Side-chain requirements for an antibody Fv against PurS

The site on the bacterial phosphoribosylformylglycinamidine synthase subunit PurS posed a problem of mixed chemistry. Opposite charges lay side by side on a helix, next to loops bearing aliphatic side chains and an asparagine. An antibody Fv had to cover the nonpolar surface while providing partners for the polar groups it shielded from water.

Target sequence: MKAYVYVSLKKSVLDPQGKTIHGALNKMGYKGLADVRQGKYFEIQLDGLNHDQAKAEVERAAKEVLTNPVIEEYRYSIEE

Starting Fv: VH: QITLKESGPTLVKPTQTLTLTCTFSGFGIVLDNFLDSWIRQPPGKALEWLASILQSGQENYNPSLKSRLTVTKDTSKNQVVLTMTNMDPVDTATYYCAREVARGIEYWGQGTLVTVSS VL: DIQMTQSPSSLSTSVGDRVTITCRASQDIDTYLAWYQQKPGKAPKLLIYDASRLQSGVASRFSGSGSGTDFTFTISSLQPEDVATYFCQQLDSLPLTFGQGTKLEIK

Predicted complex (target, then binder):
Amino acid sequence: MKAYVYVSLKKSVLDPQGKTIHGALNKMGYKGLADVRQGKYFEIQLDGLNHDQAKAEVERAAKEVLTNPVIEEYRYSIEE
Amino acid sequence: QITLKESGPTLVKPTQTLTLTCTFSGFGIVLDNFLDSWIRQPPGKALEWLASILQSGQENYNPSLKSRLTVTKDTSKNQVVLTMTNMDPVDTATYYCAREVARGIEYWGQGTLVTVSS
Amino acid sequence: DIQMTQSPSSLSTSVGDRVTITCRASQDIDTYLAWYQQKPGKAPKLLIYDASRLQSGVASRFSGSGSGTDFTFTISSLQPEDVATYFCQQLDSLPLTFGQGTKLEIK
Repeated sequence: MKAYVYVSLKKSVLDPQGKTIHGALNKMGYKGLADVRQGKYFEIQLDGLNHDQAKAEVERAAKEVLTNPVIEEYRYSIEE
Repeated sequence: QITLKESGPTLVKPTQTLTLTCTFSGFGIVLDNFLDSWIRQPPGKALEWLASILQSGQENYNPSLKSRLTVTKDTSKNQVVLTMTNMDPVDTATYYCAREVARGIEYWGQGTLVTVSS
Repeated sequence: DIQMTQSPSSLSTSVGDRVTITCRASQDIDTYLAWYQQKPGKAPKLLIYDASRLQSGVASRFSGSGSGTDFTFTISSLQPEDVATYFCQQLDSLPLTFGQGTKLEIK
């Protein structure tokens, strides 16, 4: 059982590297790209947990450690 | 364990520019989702957030003080520097540097009292 | 900006008593709230995170509860060493904002 926790900066937080990448893509001639923002994700191997237990542990880890809620937001998925 | 230490002048005159340095030492969490913040506390009063800098270098300022504040970081020295212009006696406070992580502000410097007087 | 309103501003009680301090956020902050202890001349110390979770190394007589806008901090049995100022902080967004503090004294 594997989980993915996707973490990105809140929209209210500037992403200077995403802004730089967006500018570079526009100069290279890519069209229709209104914005670019970077994120990260964590791939978590789960062992010895049922589905409800896995959900609870992943949400707790994401909320308490992997995501700084002042500047970031997260979403997650669990793959059977 | 990460430790933080503020350094800089403890007495400044009105209109002068204050420069404070926070030096980080030791080993701690490897995650890069922290904020390094400057927070002040006037004697007997509440804490006031001044500025933060993300690991990426993104700077954030208290809107009411933004024109007077600059926060920078020097990763080679493990330092975060606060500059505050046009100091006034009402800015007399203990100034803390702090590291905010997902759970909150787990790491605080000891604080430095900065007195602004003629 | 999220304003944190804390009450009472001061409290004087006896060793062994239950202490209750409340904090209200100006908007819904889910459980993104921390409680700190600050002794005179010292930096604050994190006691409670995520509204109700006890920080490692903190005595079990300290607890927190609440979600949304209304939060409570409790000392189940006051000890002499608990004389300090206590304050909340929201962890929902910038700017970082704090409660004004509750000064706790022993009669």

All structures and outcomes described here were computed, and experiments might show different effects. Numbering is sequential along each chain rather than by an antibody scheme. Antibody residues are marked heavy or light, and unmarked residues belong to the target.

In the starting model, heavy Asn33 hydrogen-bonded to the target backbone, leucines from both chains covered Val70 and Ile71, and salt bridges engaged Lys40, Lys63 and Glu64. Each trial was built on and compared with the baseline, the best design up to that point.

1. Light p.Tyr32Phe, in CDR-L1, left predicted affinity about the same and was not retained. Phenylalanine lay against Lys63 and Pro69 as tyrosine had, which suggested that the ring supplied the packing and the hydroxyl added little.

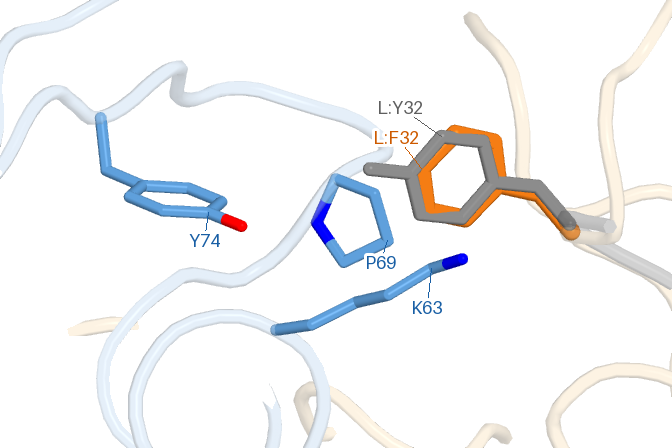
Light p.Tyr32Phe, with the old side chain in gray, the new one in orange, and target Lys63, Pro69 and Tyr74 in blue. In every panel, a dashed line is a polar contact in that particular model; a bond that most other predictions lack is treated as absent in the text.

2. With heavy p.Leu35Tyr / light p.Arg53Gln, predicted affinity fell sharply, and the baseline stood. Heavy Leu35 in CDR-H1 had covered Val70 and Ile71, while light Arg53 in CDR-L2 had formed a salt bridge with Glu64. The variant could not be placed reliably on the target, so its contacts were unknown. Crowding by tyrosine and loss of the positive charge were both plausible causes, but could not be separated.

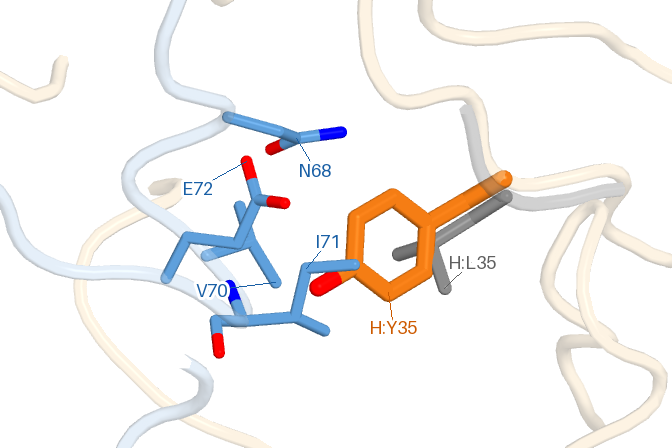
Heavy p.Leu35Tyr, superimposed on the baseline pose, near target Asn68, Val70, Ile71 and Glu72.

3. Predicted affinity held steady after heavy p.Gln58Ile, in CDR-H2, which was set aside. Glutamine had rested against Leu14, whereas isoleucine met Pro16, and heavy Leu31 lost touch with Phe42. One loop contact appeared to have replaced another of similar value.

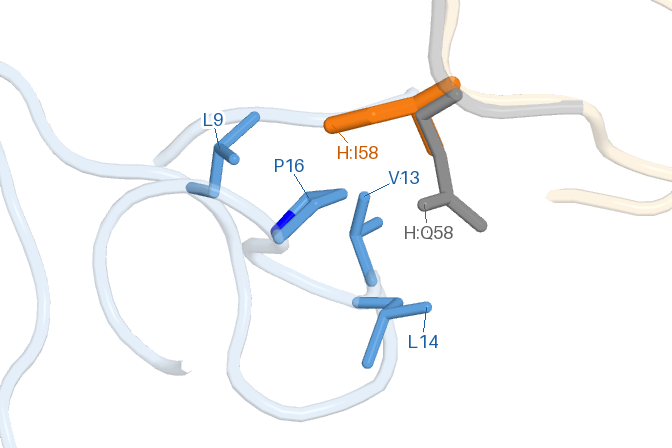
Heavy p.Gln58Ile beside target Val13, Leu14 and Pro16.

4. Heavy p.Ala102Pro, in CDR-H3, increased predicted affinity and entered the baseline. Alanine had packed only against Val65, but proline also reached Thr67 and Asn68. Its ring probably filled the space at the end of the helix more completely and may have stiffened the antibody loop. The gain came despite heavy Leu31 parting from Phe42.

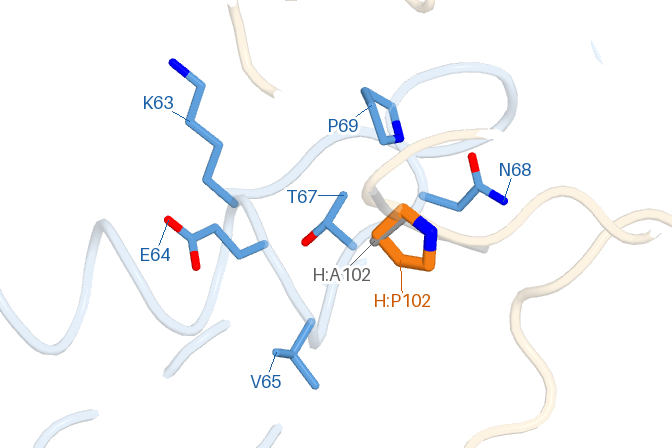
Heavy p.Ala102Pro with target Val65, Thr67 and Asn68.

5. Heavy p.Asn33Thr, in CDR-H1, brought a large decrease in predicted affinity and was discarded. The asparagine side chain had hydrogen-bonded to the backbone of Val65 and Leu66. Threonine kept the main-chain bond to Asn68 and touched Thr67, but lost those side-chain bonds, presumably because it lacked the reach of the amide. Packing of heavy Leu31 on Val65 and of heavy Leu35 on Val70 also disappeared.

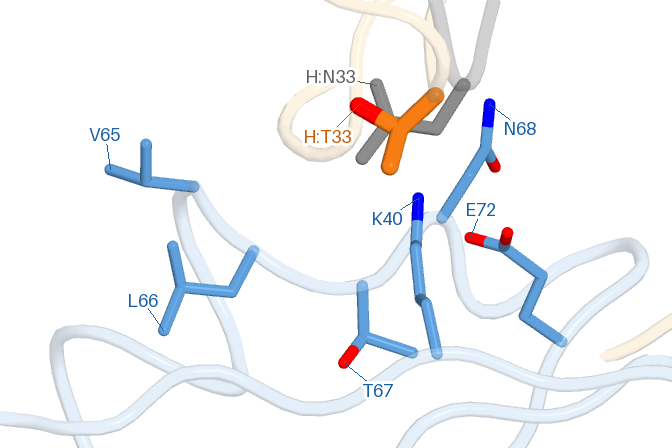
Heavy p.Asn33Thr with target Val65, Leu66, Thr67 and Asn68.

6. After heavy p.Glu100Gln / light p.Ser93Gly, predicted affinity rose, and both substitutions were carried forward. Heavy Gln100 in CDR-H3 bonded to Asn68 through its backbone, where glutamate had used its side chain. Light position 93 in CDR-L3 only grazed the target before and after, but neighbouring light Asp92 gained a salt bridge with Lys10. Heavy Gln58 reached Pro16, while some packing on Val70 was lost. Removing a charge or freeing the light loop might have helped, but neither substitution was tested alone.

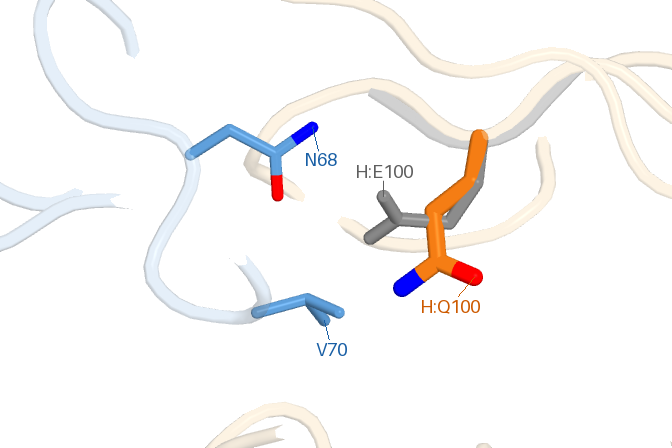
Heavy p.Glu100Gln near target Asn68 and Val70.

7. Heavy p.Leu54Phe / light p.Leu96Val made no appreciable difference to predicted affinity, so the baseline was kept. In CDR-H2, phenylalanine extended the contact with Ile71 to Leu9 and Glu72. In CDR-L3, the shorter valine largely withdrew from Val70, which heavy Leu35 and light Leu91 now covered, and the salt bridge to Lys10 broke. Gains and losses may have cancelled.

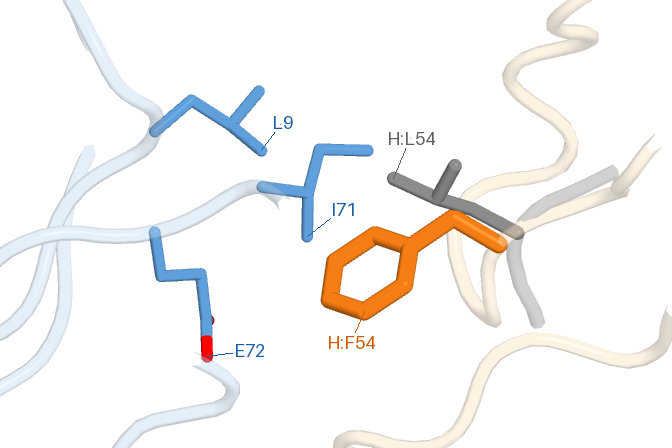
Heavy p.Leu54Phe beside target Leu9, Ile71 and Glu72.

8. The pair heavy p.Phe34Ser / heavy p.Val101Thr decreased predicted affinity and was dropped. Both positions, in CDR-H1 and CDR-H3 respectively, merely brushed Asn68 in either form, so their own contacts did not explain the result. Heavy Gln100 lost its backbone bond to Asn68, although light Tyr49 gained a hydrogen bond to Glu64. One or both of the original hydrophobic residues may have supported the shape of the loops.

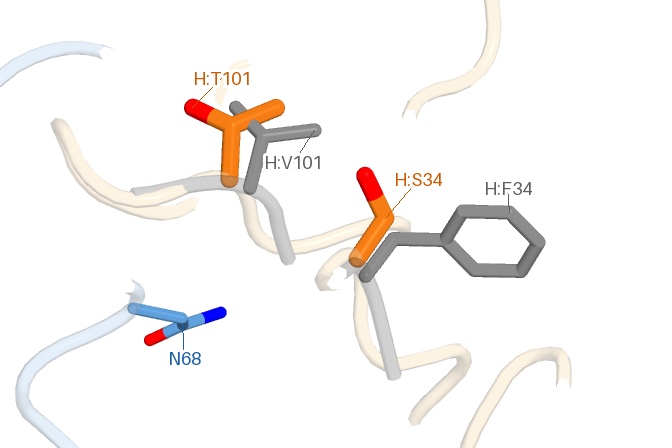
Heavy p.Phe34Ser / heavy p.Val101Thr around target Asn68.

9. With heavy p.Asn60Phe, in CDR-H2, predicted affinity increased, and the variant became the baseline. Asparagine had made no persistent contact, whereas phenylalanine lay against Val13 and Ile71, probably burying nonpolar surface on both target loops. Among the accompanying shifts, heavy Gln100 bonded to Asn68 through its side chain instead of its backbone, light Leu91 regained Val70, and heavy Leu31 left Val65.

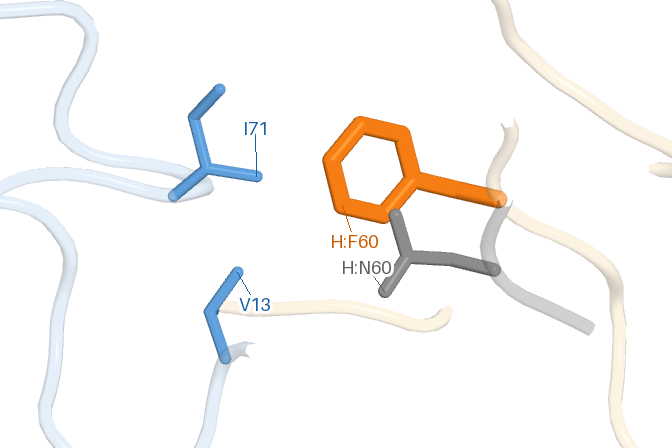
Heavy p.Asn60Phe with target Val13 and Ile71.

10. The reversion heavy p.Pro102Ala caused a steep fall in predicted affinity, and proline was retained. Its ring had spanned Glu64, Val65, Thr67 and Asn68, of which alanine kept only Val65. Heavy Asn33 also lost its bond to the Val65 backbone while gaining one to Glu72, and heavy Leu35 separated from Ile71. Proline therefore seemed to help seat CDR-H1 as well as providing its own packing.

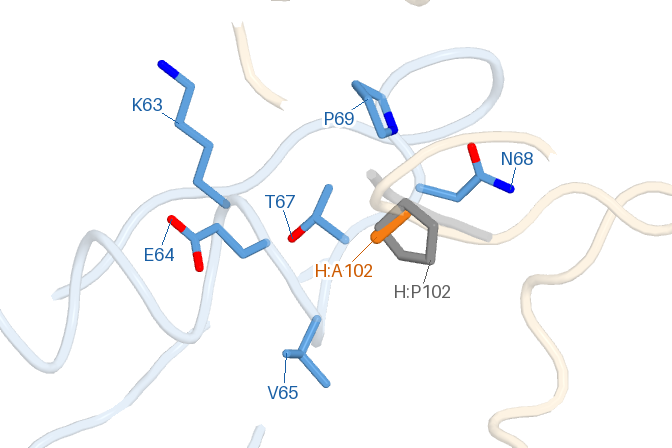
Heavy p.Pro102Ala with target Glu64, Val65, Thr67 and Asn68.

11. When heavy p.Leu35Ala was introduced, predicted affinity decreased, leaving the baseline unchanged. Leucine had rested on Ile71, while alanine made only a glancing contact with Asn68. A methyl group was apparently too small to cover this nonpolar patch.

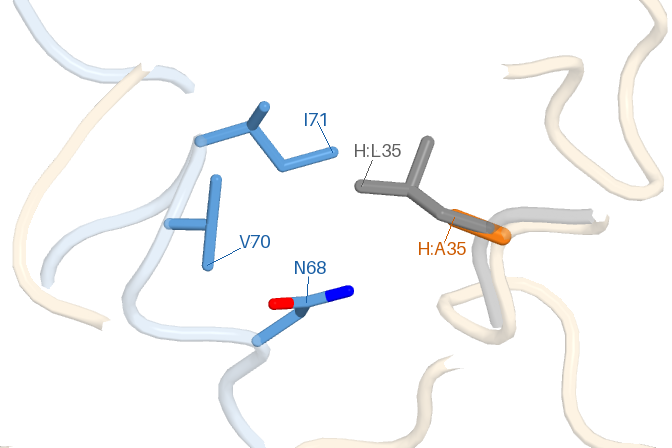
Heavy p.Leu35Ala near target Asn68, Val70 and Ile71.

12. Following heavy p.Phe60Glu, predicted affinity fell, and phenylalanine stayed. Glutamate gave up the packing on Val13 and Ile71 and only skimmed Val13 and Leu14, while heavy Gln58 lost a hydrogen bond to the Leu14 backbone. A carboxylate is costly to remove from water, and these aliphatic side chains probably offered it little in return.

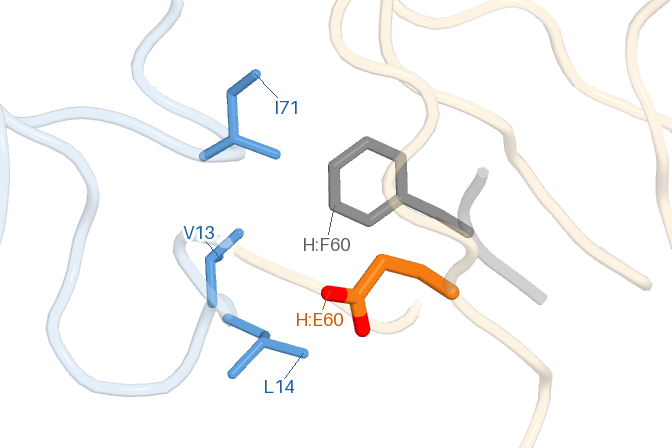
Heavy p.Phe60Glu beside target Val13, Leu14 and Ile71.

13. Light p.Arg53Lys left predicted affinity essentially level and was not adopted. Lysine preserved the salt bridge with Glu64, but no longer packed against Arg60 or approached its like charge. Lost packing may have been offset by reduced repulsion, with either cation able to partner Glu64.

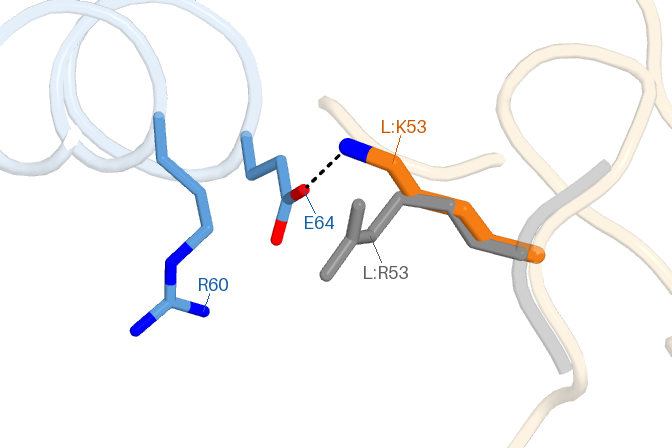
Light p.Arg53Lys with target Arg60 and Glu64.

14. Combining heavy p.Asn33Arg / light p.Tyr32Ala decreased predicted affinity, and neither was kept. Arginine retained the main-chain bond to Asn68 and touched Glu72, but lost the bonds to the Val65 and Leu66 backbone and brought a positive charge near Lys40. Alanine abandoned the ring's contacts with Lys63 and Pro69, and heavy Phe60 slipped off Ile71. Either substitution could have accounted for the decline.

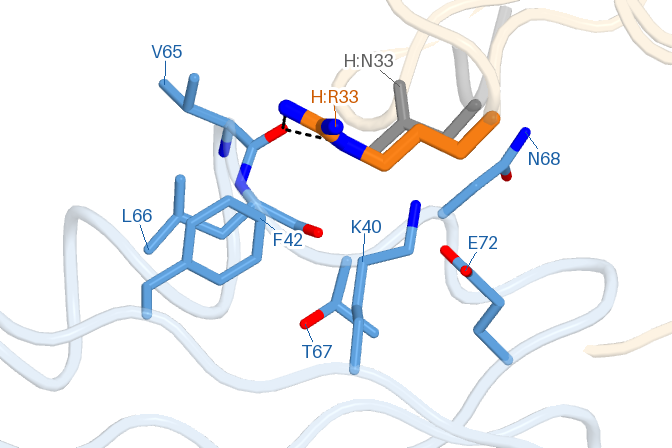
Heavy p.Asn33Arg among target Lys40, Val65, Leu66, Asn68 and Glu72.

15. With light p.Asp50Leu, in CDR-L2, predicted affinity scarcely moved, and the baseline remained. Aspartate had formed a salt bridge with Lys63 while lying close to the like charge of Glu64. Leucine packed on Glu64 instead, and light Thr31 and light Tyr32 also lost their contacts with Lys63. Relief of repulsion and new packing may have balanced these losses.

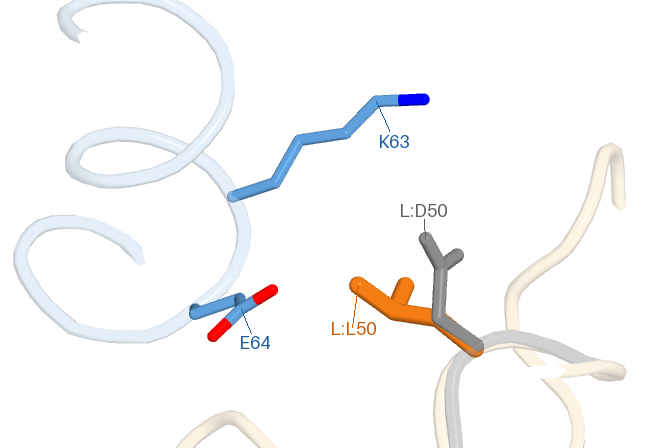
Light p.Asp50Leu beside target Lys63 and Glu64.

The best design overall was that of trial 9, carrying heavy p.Asn60Phe / heavy p.Glu100Gln / heavy p.Ala102Pro / light p.Ser93Gly. Its predicted affinity was far above that of the starting Fv, and its interface was modelled with confidence.

Final Fv: VH: QITLKESGPTLVKPTQTLTLTCTFSGFGIVLDNFLDSWIRQPPGKALEWLASILQSGQEFYNPSLKSRLTVTKDTSKNQVVLTMTNMDPVDTATYYCARQVPRGIEYWGQGTLVTVSS VL: DIQMTQSPSSLSTSVGDRVTITCRASQDIDTYLAWYQQKPGKAPKLLIYDASRLQSGVASRFSGSGSGTDFTFTISSLQPEDVATYFCQQLDGLPLTFGQGTKLEIK

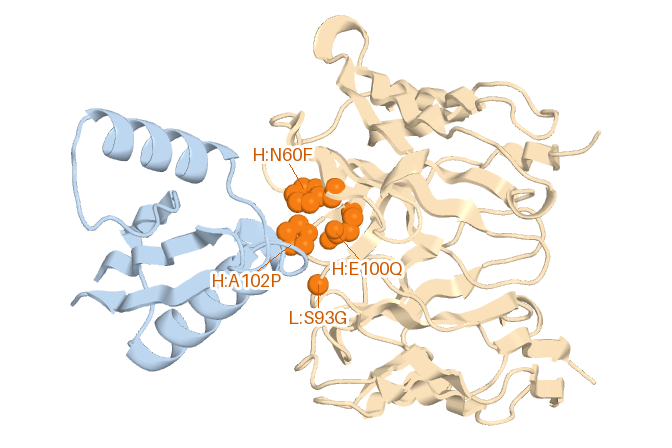
The final complex, with PurS in pale blue, the Fv in pale orange and the side chains that differ from the start as orange spheres.

Taken together, the predictions favored a close fit around target residues Val65 to Asn68, with proline at heavy 102 for packing and asparagine at heavy 33 for bonding to the target backbone. They also favored substantial nonpolar side chains over the loops, namely phenylalanine at heavy 60 against Val13 and Ile71, and leucine at heavy 35 against Ile71. Glutamine at heavy 100 and glycine at light 93 were supported only as a pair. Light-chain leucines over Val70 and salt bridges to Lys10, Lys40, Lys63 and Glu64 completed the modelled interface.

There was latitude for either aromatic ring tested at light 32, either cation at light 53, leucine at light 50 and isoleucine at heavy 58. The predictions argued against alanine at heavy 35 or heavy 102, threonine at heavy 33 and glutamate at heavy 60. Paired substitutions gave less specific grounds for avoiding tyrosine at heavy 35 with glutamine at light 53, arginine at heavy 33 with alanine at light 32, and small polar residues at heavy 34 and heavy 101 together.